# What makes a nanobody better against a Trm112 family protein?

The target is a bacterial Trm112 family protein, possibly one domain of it.

Target sequence: MGNVNLDKDLLAILCCPETKQAVHLADEPLIERLNDQVARGELRNKAGQPVKEKLDGGLIRADRKILYPVRDDIPVMLIDEGIPLEPYL

Starting nanobody: QVQLQESGGGLVQPGGSLRLSCAASGFTSSIIAMRWYRQAPGEEREFVAFIYIRSGRTNYADSVKGRFTISRDNGKNTLYLQMNSLKPEDTAVYFCVAFNLYERSSWGQGTQVTVSS

Modelled complex:
Amino acid sequence: MGNVNLDKDLLAILCCPETKQAVHLADEPLIERLNDQVARGELRNKAGQPVKEKLDGGLIRADRKILYPVRDDIPVMLIDEGIPLEPYL
Amino acid sequence: QVQLQESGGGLVQPGGSLRLSCAASGFTSSIIAMRWYRQAPGEEREFVAFIYIRSGRTNYADSVKGRFTISRDNGKNTLYLQMNSLKPEDTAVYFCVAFNLYERSSWGQGTQVTVSS
């Protein structure tokens, strides 16, 4: 399923900008669940802002607490735009 | 901080061609991808094309596929958009954007493209 096509070399060097933990491409079921929340206007980022655009994919932090969105094959690696996952797991 | 300067816009007849340039300066080593967006008056900004800097992989909006080509000069920090077979609906301000890892994106001021008889 080729919804996200990140550059392999880029993916190998990415980490959480806050904690430096590794990040990994999130699986499709998680992205689908988050996008259901986007459609209902219920998904919020760390800044407390509603996430209004569907995610093409995401980079999940190793501790599974934060997901960073991927849109148009570009990761959004900004601390405030990370999506806390606990309410949705 | 990266600074971007677009150039190459102008007035062109339908069916014509233009080549836009975007010169990047400053701390350009953090750039991982570059994009072209466009915005017509009263409309939302529209994705046009992007390129990953290290791999050279590209992607295009459906509305421009086969007509526009994004490229860059490895010896210079310059991004290009070759626009062929231009149509009136391509009329917009075109913005160059550099995506910097872990930092806000850098935007140029835009260059006007007008396609009219």

Residues are numbered sequentially along each chain as shown. Every judgment about binding here is read from predicted structures; nothing was measured.

## Y52I + L101I

This trial replaces Tyr52 in CDR2 and Leu101 in CDR3 of the nanobody, both with isoleucine. The pair is predicted to weaken binding, so the starting design remains the running best. Y52I gives up an aromatic ring and a hydroxyl, while L101I only reshapes a nonpolar side chain. Neither design has a reliably placed interface, so contacts can't explain the result or divide the blame.

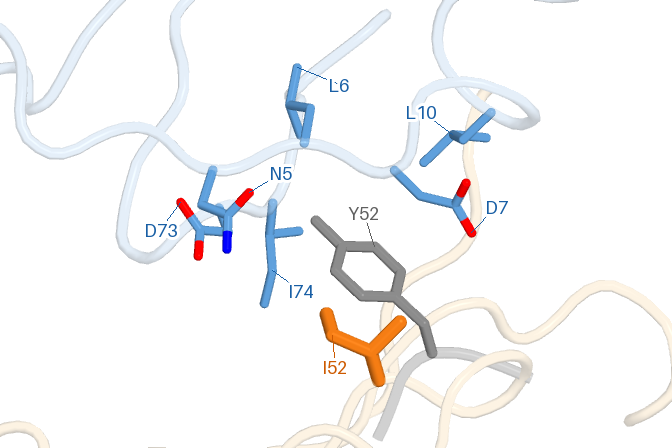
Close-up of Y52I, with the old side chain gray, the new one orange and target residues Asn5, Leu6, Asp7, Leu10, Asp73 and Ile74 blue. Each close-up shows one of several predicted models, with close polar atoms joined by dashes; the discussion ignores those that don't recur across predictions.

## E103I

Here a single CDR3 residue changes: the nanobody's Glu103 becomes isoleucine. The mutation is computed to be neutral, leaving binding about the same, and it isn't carried forward. It swaps a negative charge for a nonpolar side chain, normally a drastic change. One possible reading is that position 103 matters little, but with no dependable pose before or after, the contacts can't confirm it.

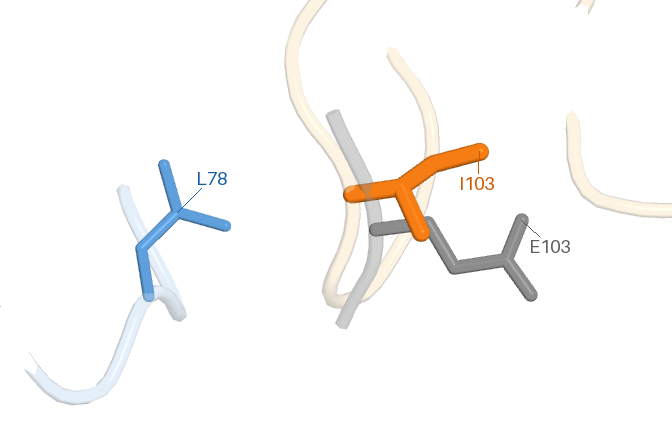
Close-up of E103I, with target residue Leu78 drawn.

## R54H + Y102V

This trial takes Arg54 in CDR2 to histidine and Tyr102 in CDR3 to valine. Together they are computed to be unfavorable, and the running best is still the starting design. R54H shrinks a positively charged side chain, and Y102V removes an aromatic ring along with its hydroxyl. Either loss could matter. The interface is still not placed with confidence, so the cause stays open.

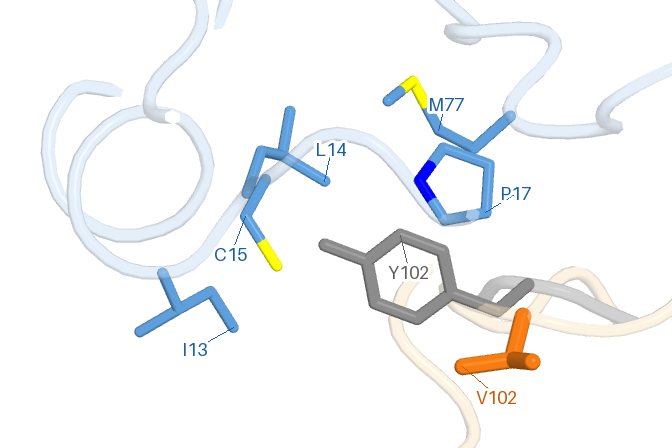
Close-up of Y102V, with target residues Ile13, Leu14, Cys15, Pro17 and Met77 drawn.

## I32F

The nanobody's Ile32, in CDR1, becomes phenylalanine. This mutation is predicted to strengthen binding, and it becomes part of the running best. The old side chain has no trustworthy placement. The new one lies against the target's Leu10, Ile74 and Pro75, a nonpolar group. Since this is the only change, the gain belongs to it, probably because a broad aromatic ring covers such a surface better than isoleucine does.

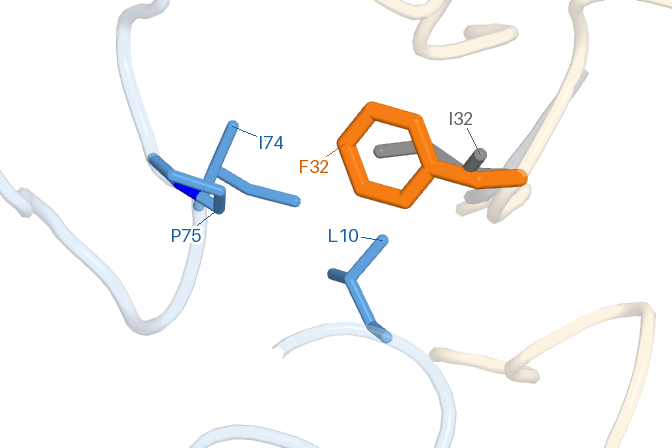
Close-up of I32F, with target residues Leu10, Ile74 and Pro75 drawn.

## R54Y + F99Y

Arg54 in CDR2 and Phe99 in CDR3 both become tyrosine. The pair is computed to be strongly favorable, and both mutations are carried forward. Arg54 had no lasting contact with the target, whereas Tyr54 settles against the target's Asp9, Leu10 and Ile13. Residue 99 rests on the target's Ile74 both before and after. The nanobody's Phe50 also gains contact with the target's Asp73. The new contacts point toward position 54, probably through its aromatic ring, but this trial doesn't separate the two mutations.

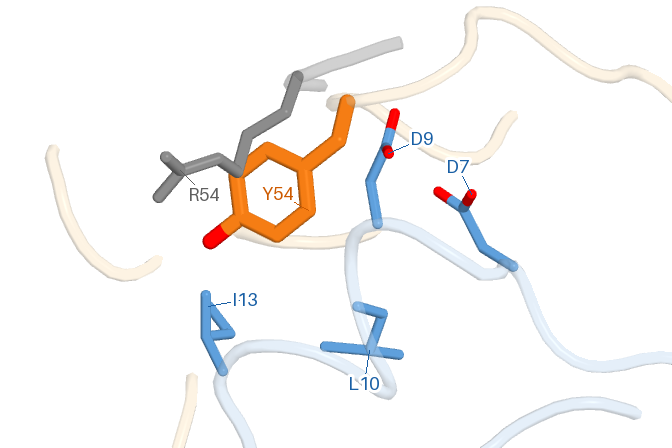
Close-up of R54Y, with target residues Asp7, Asp9, Leu10 and Ile13 drawn.

## Y52R + S105D

Tyr52 in CDR2 becomes arginine, and Ser105 in CDR3 becomes aspartate. Together they are predicted to strengthen binding, and both join the running best. Tyr52 touched the target's Leu6 and Asp7 and hydrogen-bonded to the backbone of Asp73. Arg52 keeps Asp7, hydrogen-bonds to the backbone of Asn5 and forms a salt bridge with Asp73. Nearby, the nanobody's Arg57 gains a salt bridge with Asp7, and Tyr54 now reaches Asp7 too. Position 105 has no steady contact in either version. A positive charge facing target aspartates is the likelier source of the gain, though S105D can't be excluded.

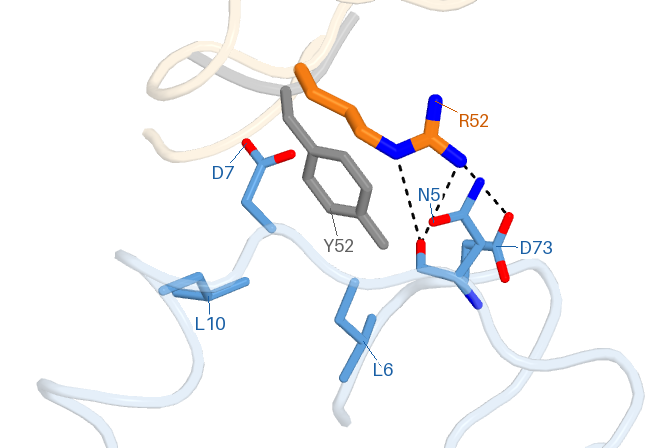
Close-up of Y52R, with target residues Asn5, Leu6, Asp7, Leu10 and Asp73 drawn.

## F50L + Y102D

This trial changes Phe50 in CDR2 to leucine and Tyr102 in CDR3 to aspartate. The pair is predicted to weaken binding by a large margin, so the running best is unchanged. Phe50 sits against the target's Asp73 and Ile74. Tyr102 covers Leu14, Cys15, Pro17 and Met77 and hydrogen-bonds to the backbone of Cys15. The variant has no reliable pose, so its replacement contacts are unknown. Putting a small, charged side chain in a largely nonpolar pocket is a plausible problem, but F50L may contribute.

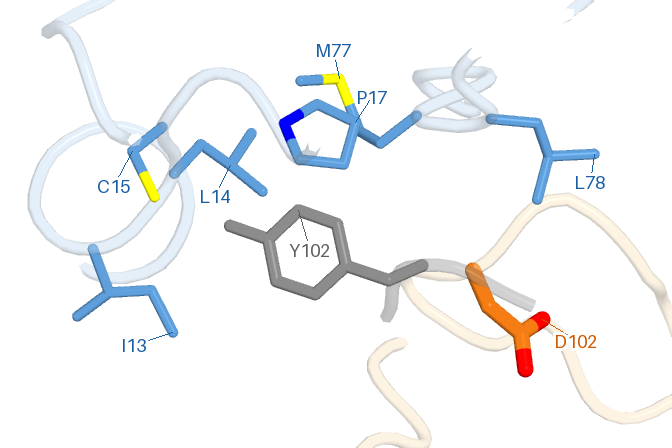
Close-up of Y102D, the variant laid onto the earlier design's pose, with target residues Ile13, Leu14, Cys15, Pro17, Met77 and Leu78 drawn.

## Y99F + Y102R

Two CDR3 tyrosines change here, Tyr99 to phenylalanine and Tyr102 to arginine. The combination is computed to be strongly unfavorable and is not carried forward. Tyr99 leans on the target's Ile74, a contact that phenylalanine could in principle also make. Tyr102 holds the same nonpolar group and the Cys15 backbone as before. The variant's interface can't be placed confidently. Arginine's charge may suit that group poorly, but the trial doesn't isolate it.

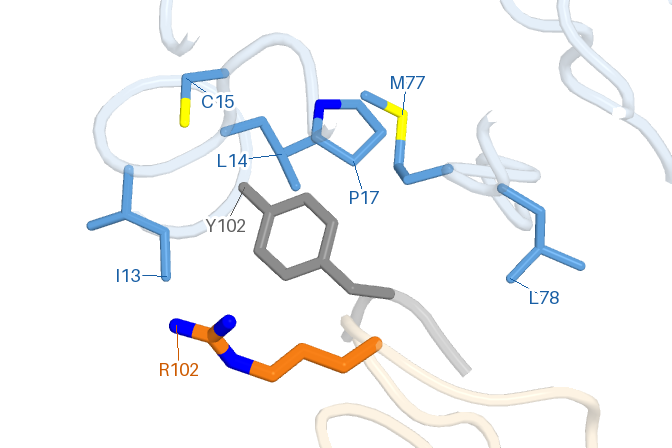
Close-up of Y102R, the variant laid onto the earlier design's pose, with target residues Ile13, Leu14, Cys15, Pro17, Met77 and Leu78 drawn.

## Y99H + L101K

Still in CDR3, Tyr99 becomes histidine and Leu101 becomes lysine. This pair is predicted to weaken binding greatly, and the running best stands. Tyr99 contacts the target's Ile74, while Leu101 makes only light contact with Leu10, Ile13 and Leu14. No dependable pose emerges for the variant. Both replacements are more polar than what they replace, which may not suit these nonpolar neighbors, but their effects can't be told apart.

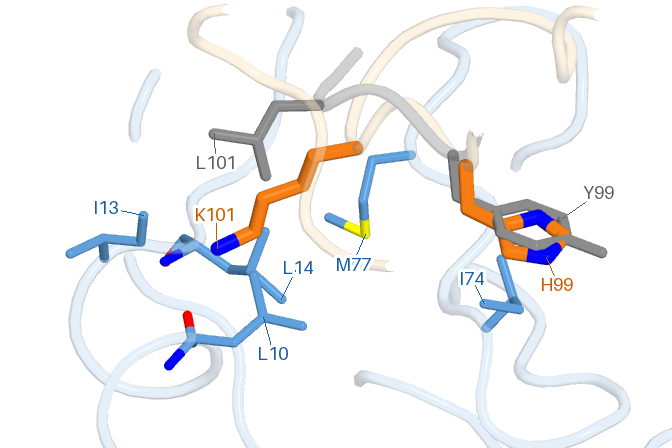
Close-up of Y99H and L101K, the variant laid onto the earlier design's pose, with target residues Leu10, Ile13, Leu14, Ile74 and Met77 drawn.

## F32E

The nanobody's Phe32, in CDR1, becomes glutamate. Alone, this mutation is computed to be strongly unfavorable, and Phe32 is kept. The phenylalanine rests against the target's Leu10, Ile74 and Pro75; with glutamate, the interface is no longer confidently placed. Because nothing else changes, the loss belongs to this position. The likely reason is that a negative charge makes a poor partner for a nonpolar surface.

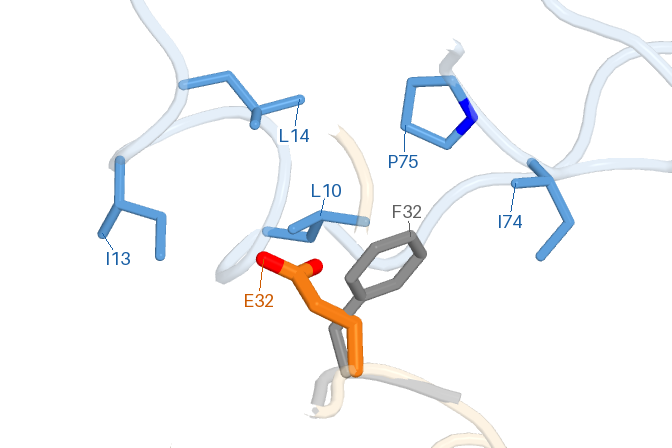
Close-up of F32E, the variant laid onto the earlier design's pose, with target residues Leu10, Ile13, Leu14, Ile74 and Pro75 drawn.

## L101V + R104P

In CDR3, Leu101 becomes valine and Arg104 becomes proline. Together they are predicted to weaken binding, so neither is adopted. Leu101's light contacts with the target's Leu10, Ile13 and Leu14 give way to firmer contact with Leu14 alone. Arg104 touches Leu78 and forms a salt bridge with Glu81; Pro104 keeps the first and loses the second. The nanobody's Tyr54 also lets go of Ile13. The lost salt bridge is a reasonable suspect, since proline has no charge to offer, but L101V may share the blame.

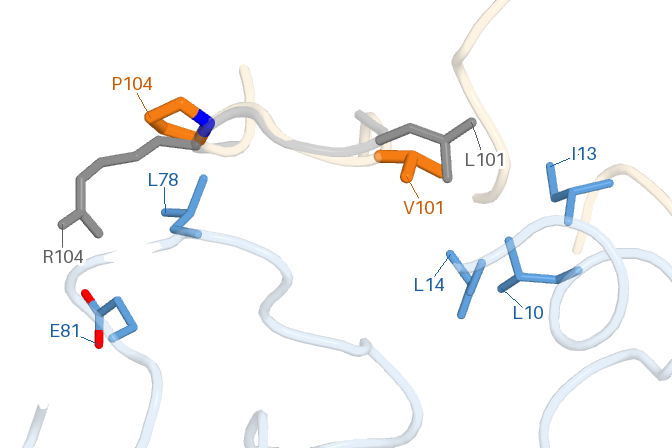
Close-up of L101V and R104P, with target residues Leu10, Ile13, Leu14, Leu78 and Glu81 drawn.

## Y54R + Y102H

Tyr54 in CDR2 becomes arginine, and Tyr102 in CDR3 becomes histidine. The pair is computed to be strongly unfavorable, leaving the running best in place. Tyr54 lies against the target's Asp7, Asp9, Leu10 and Ile13, and Tyr102 against Leu14, Cys15, Pro17 and Met77, with its hydrogen bond to Cys15's backbone. The variant has no trustworthy pose. Two tyrosines with broad contacts are lost at once, which may explain the size of the drop but not each one's share.

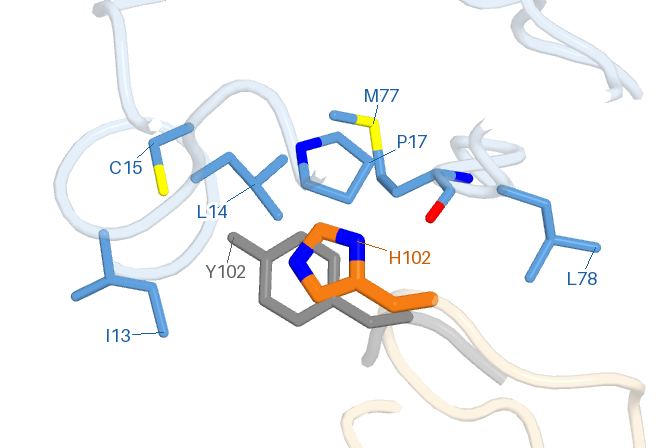
Close-up of Y102H, the variant laid onto the earlier design's pose, with target residues Ile13, Leu14, Cys15, Pro17, Met77 and Leu78 drawn.

## Y54W + E103R

This trial turns Tyr54 in CDR2 into tryptophan and Glu103 in CDR3 into arginine. It is predicted to weaken binding, and neither mutation is kept. Trp54 still meets the target's Asp9, Leu10 and Ile13 but loses Asp7. Residue 103 grazes Leu78 either way. Elsewhere, the nanobody's Arg52 gains a salt bridge with Asp7, while Ser55 loses its backbone hydrogen bond to that same aspartate. With gains and losses mixed, the contacts don't clearly explain the result.

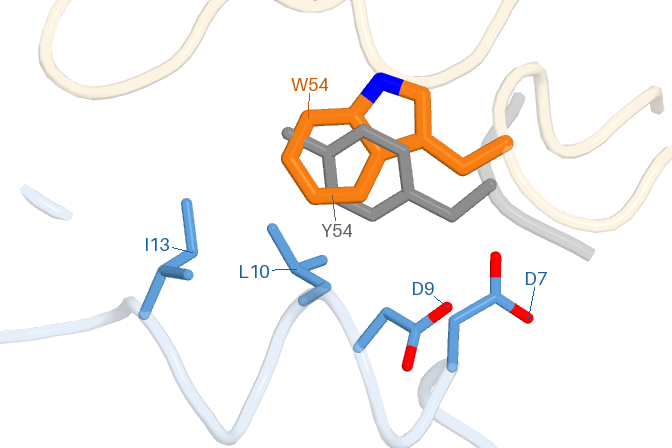
Close-up of Y54W, with target residues Asp7, Asp9, Leu10 and Ile13 drawn.

## F32I + Y54R

Phe32 in CDR1 becomes isoleucine and Tyr54 in CDR2 becomes arginine, restoring the starting residue at both positions. The pair is computed to be strongly unfavorable, so Phe32 and Tyr54 remain. Phe32 covers the target's Leu10, Ile74 and Pro75, while Tyr54 covers Asp7, Asp9, Leu10 and Ile13. The variant's pose is unreliable. Losing two aromatic rings from neighboring parts of the surface is the probable cause, with the shares unknown.

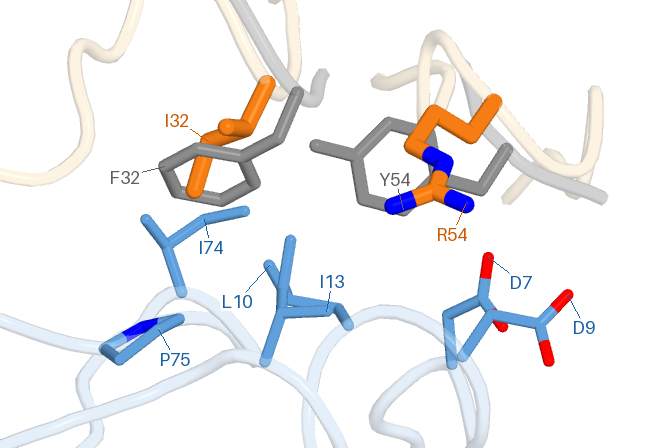
Close-up of F32I and Y54R, with target residues Asp7, Asp9, Leu10, Ile13, Ile74 and Pro75 drawn.

## A33K

The nanobody's Ala33, in CDR1, becomes lysine. This lone mutation is predicted to weaken binding by a large margin, and alanine stays. Ala33 only brushes the target's Ile74, yet the lysine variant has no confidently placed interface. A small contact evidently doesn't mean a tolerant position: lysine is much longer and charged, and there may be no room for it here.

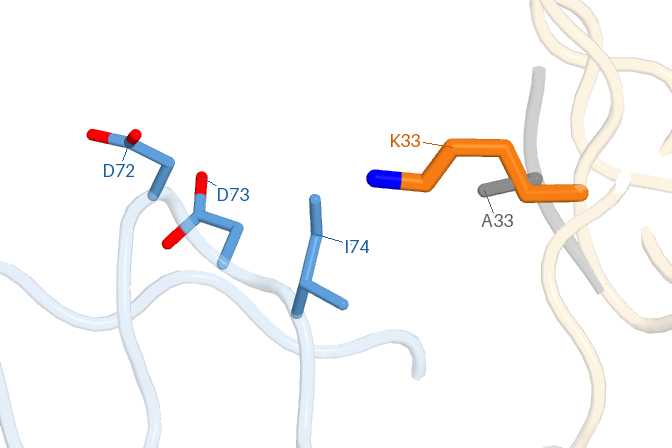
Close-up of A33K, with target residues Asp72, Asp73 and Ile74 drawn.

## R57K + Y102E

Arg57 in CDR2 becomes lysine, and Tyr102 in CDR3 becomes glutamate. Together they are computed to be strongly unfavorable, and the running best holds. Arg57 hydrogen-bonds to the target's Asn5 and forms a salt bridge with Asp7. Tyr102 has its usual nonpolar contacts and its bond to Cys15's backbone. The variant can't be placed reliably. Lysine keeps the positive charge, so glutamate among nonpolar residues looks the likelier fault, but that remains an inference.

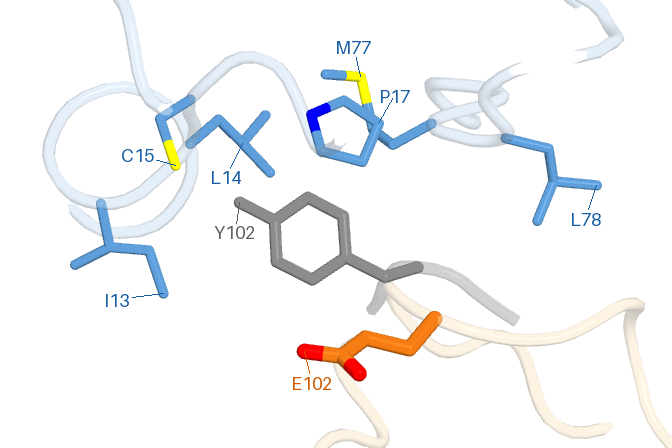
Close-up of Y102E, the variant laid onto the earlier design's pose, with target residues Ile13, Leu14, Cys15, Pro17, Met77 and Leu78 drawn.

## F32Y + Y54H

Phe32 in CDR1 becomes tyrosine, and Tyr54 in CDR2 becomes histidine. The pair is predicted to weaken binding greatly and is not adopted. Tyr32 keeps all of Phe32's contacts with the target's Leu10, Ile74 and Pro75. His54, by contrast, holds none of Tyr54's steadily. The nanobody's Arg52 trades its salt bridge with Asp73 for one with Asp7, and Phe50 loses Ile74. The contacts point to the smaller histidine ring as the weak spot, without clearing F32Y.

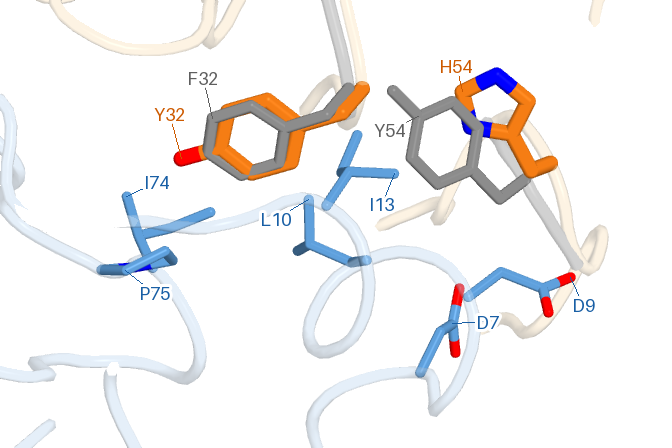
Close-up of F32Y and Y54H, with target residues Asp7, Asp9, Leu10, Ile13, Ile74 and Pro75 drawn.

## F32H + S55L

Phe32 in CDR1 becomes histidine, and Ser55 in CDR2 becomes leucine. The combination is computed to be strongly unfavorable, so both original residues stay. Phe32 covers the same nonpolar trio as before. Ser55 hydrogen-bonds to the target's Asp7 through both its backbone and its side chain. The variant has no dependable pose. Leucine's side chain can't hydrogen-bond and histidine is more polar than phenylalanine, so either change could hurt.

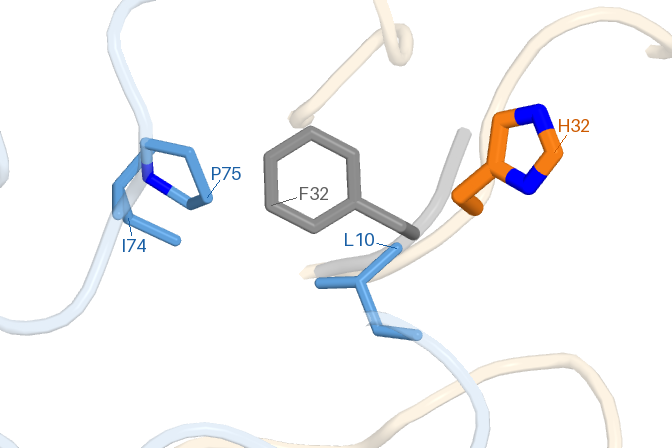
Close-up of F32H, with target residues Leu10, Ile74 and Pro75 drawn.

## The overall best design

The overall best carries I32F + R54Y + F99Y + Y52R + S105D, and is predicted to bind far more strongly than the starting nanobody.

Final nanobody: QVQLQESGGGLVQPGGSLRLSCAASGFTSSIFAMRWYRQAPGEEREFVAFIRIYSGRTNYADSVKGRFTISRDNGKNTLYLQMNSLKPEDTAVYFCVAYNLYERDSWGQGTQVTVSS

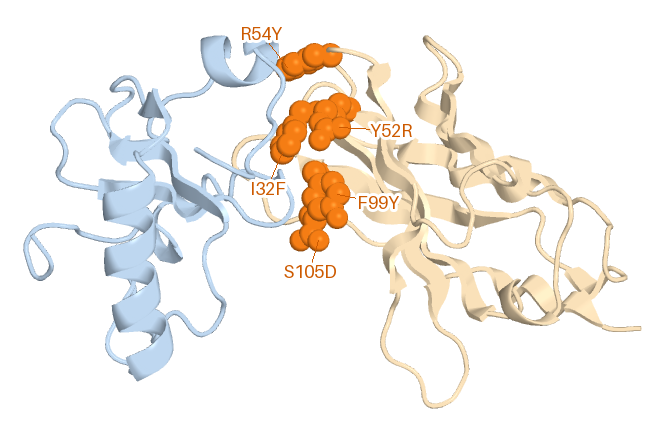
The whole final complex, with the target pale blue, the nanobody pale orange and the side chains that differ from the start shown as orange spheres.

## What this target wants from a binder

The predictions favor aromatic side chains over the target's nonpolar patches. Position 32 has the clearest evidence: phenylalanine beats isoleucine and glutamate in single-mutation trials. Tyrosine at 54 and 102 is also favored. Every replacement tried at either one in the running best scores worse, though always alongside another mutation. Tyr99 and Phe50 add contacts near Ile74, with less certain individual value.

Around Asn5, Asp7 and Asp73, the predictions favor positive charge and hydrogen bonding, supplied by Arg52, Arg57 and Ser55. Arg104 does a similar job at Glu81. Charge alone isn't enough, though: arginine at 54 does worse than tyrosine wherever the two are compared, despite the aspartates nearby, again with companion mutations.

What to avoid is charge facing the nonpolar patches, as F32E shows on its own, and bulk at position 33, where lysine alone is strongly unfavorable. Position 103 looks more forgiving, but its only solo test comes from before the interface is reliably placed. S105D makes no steady contact, so its value is unresolved.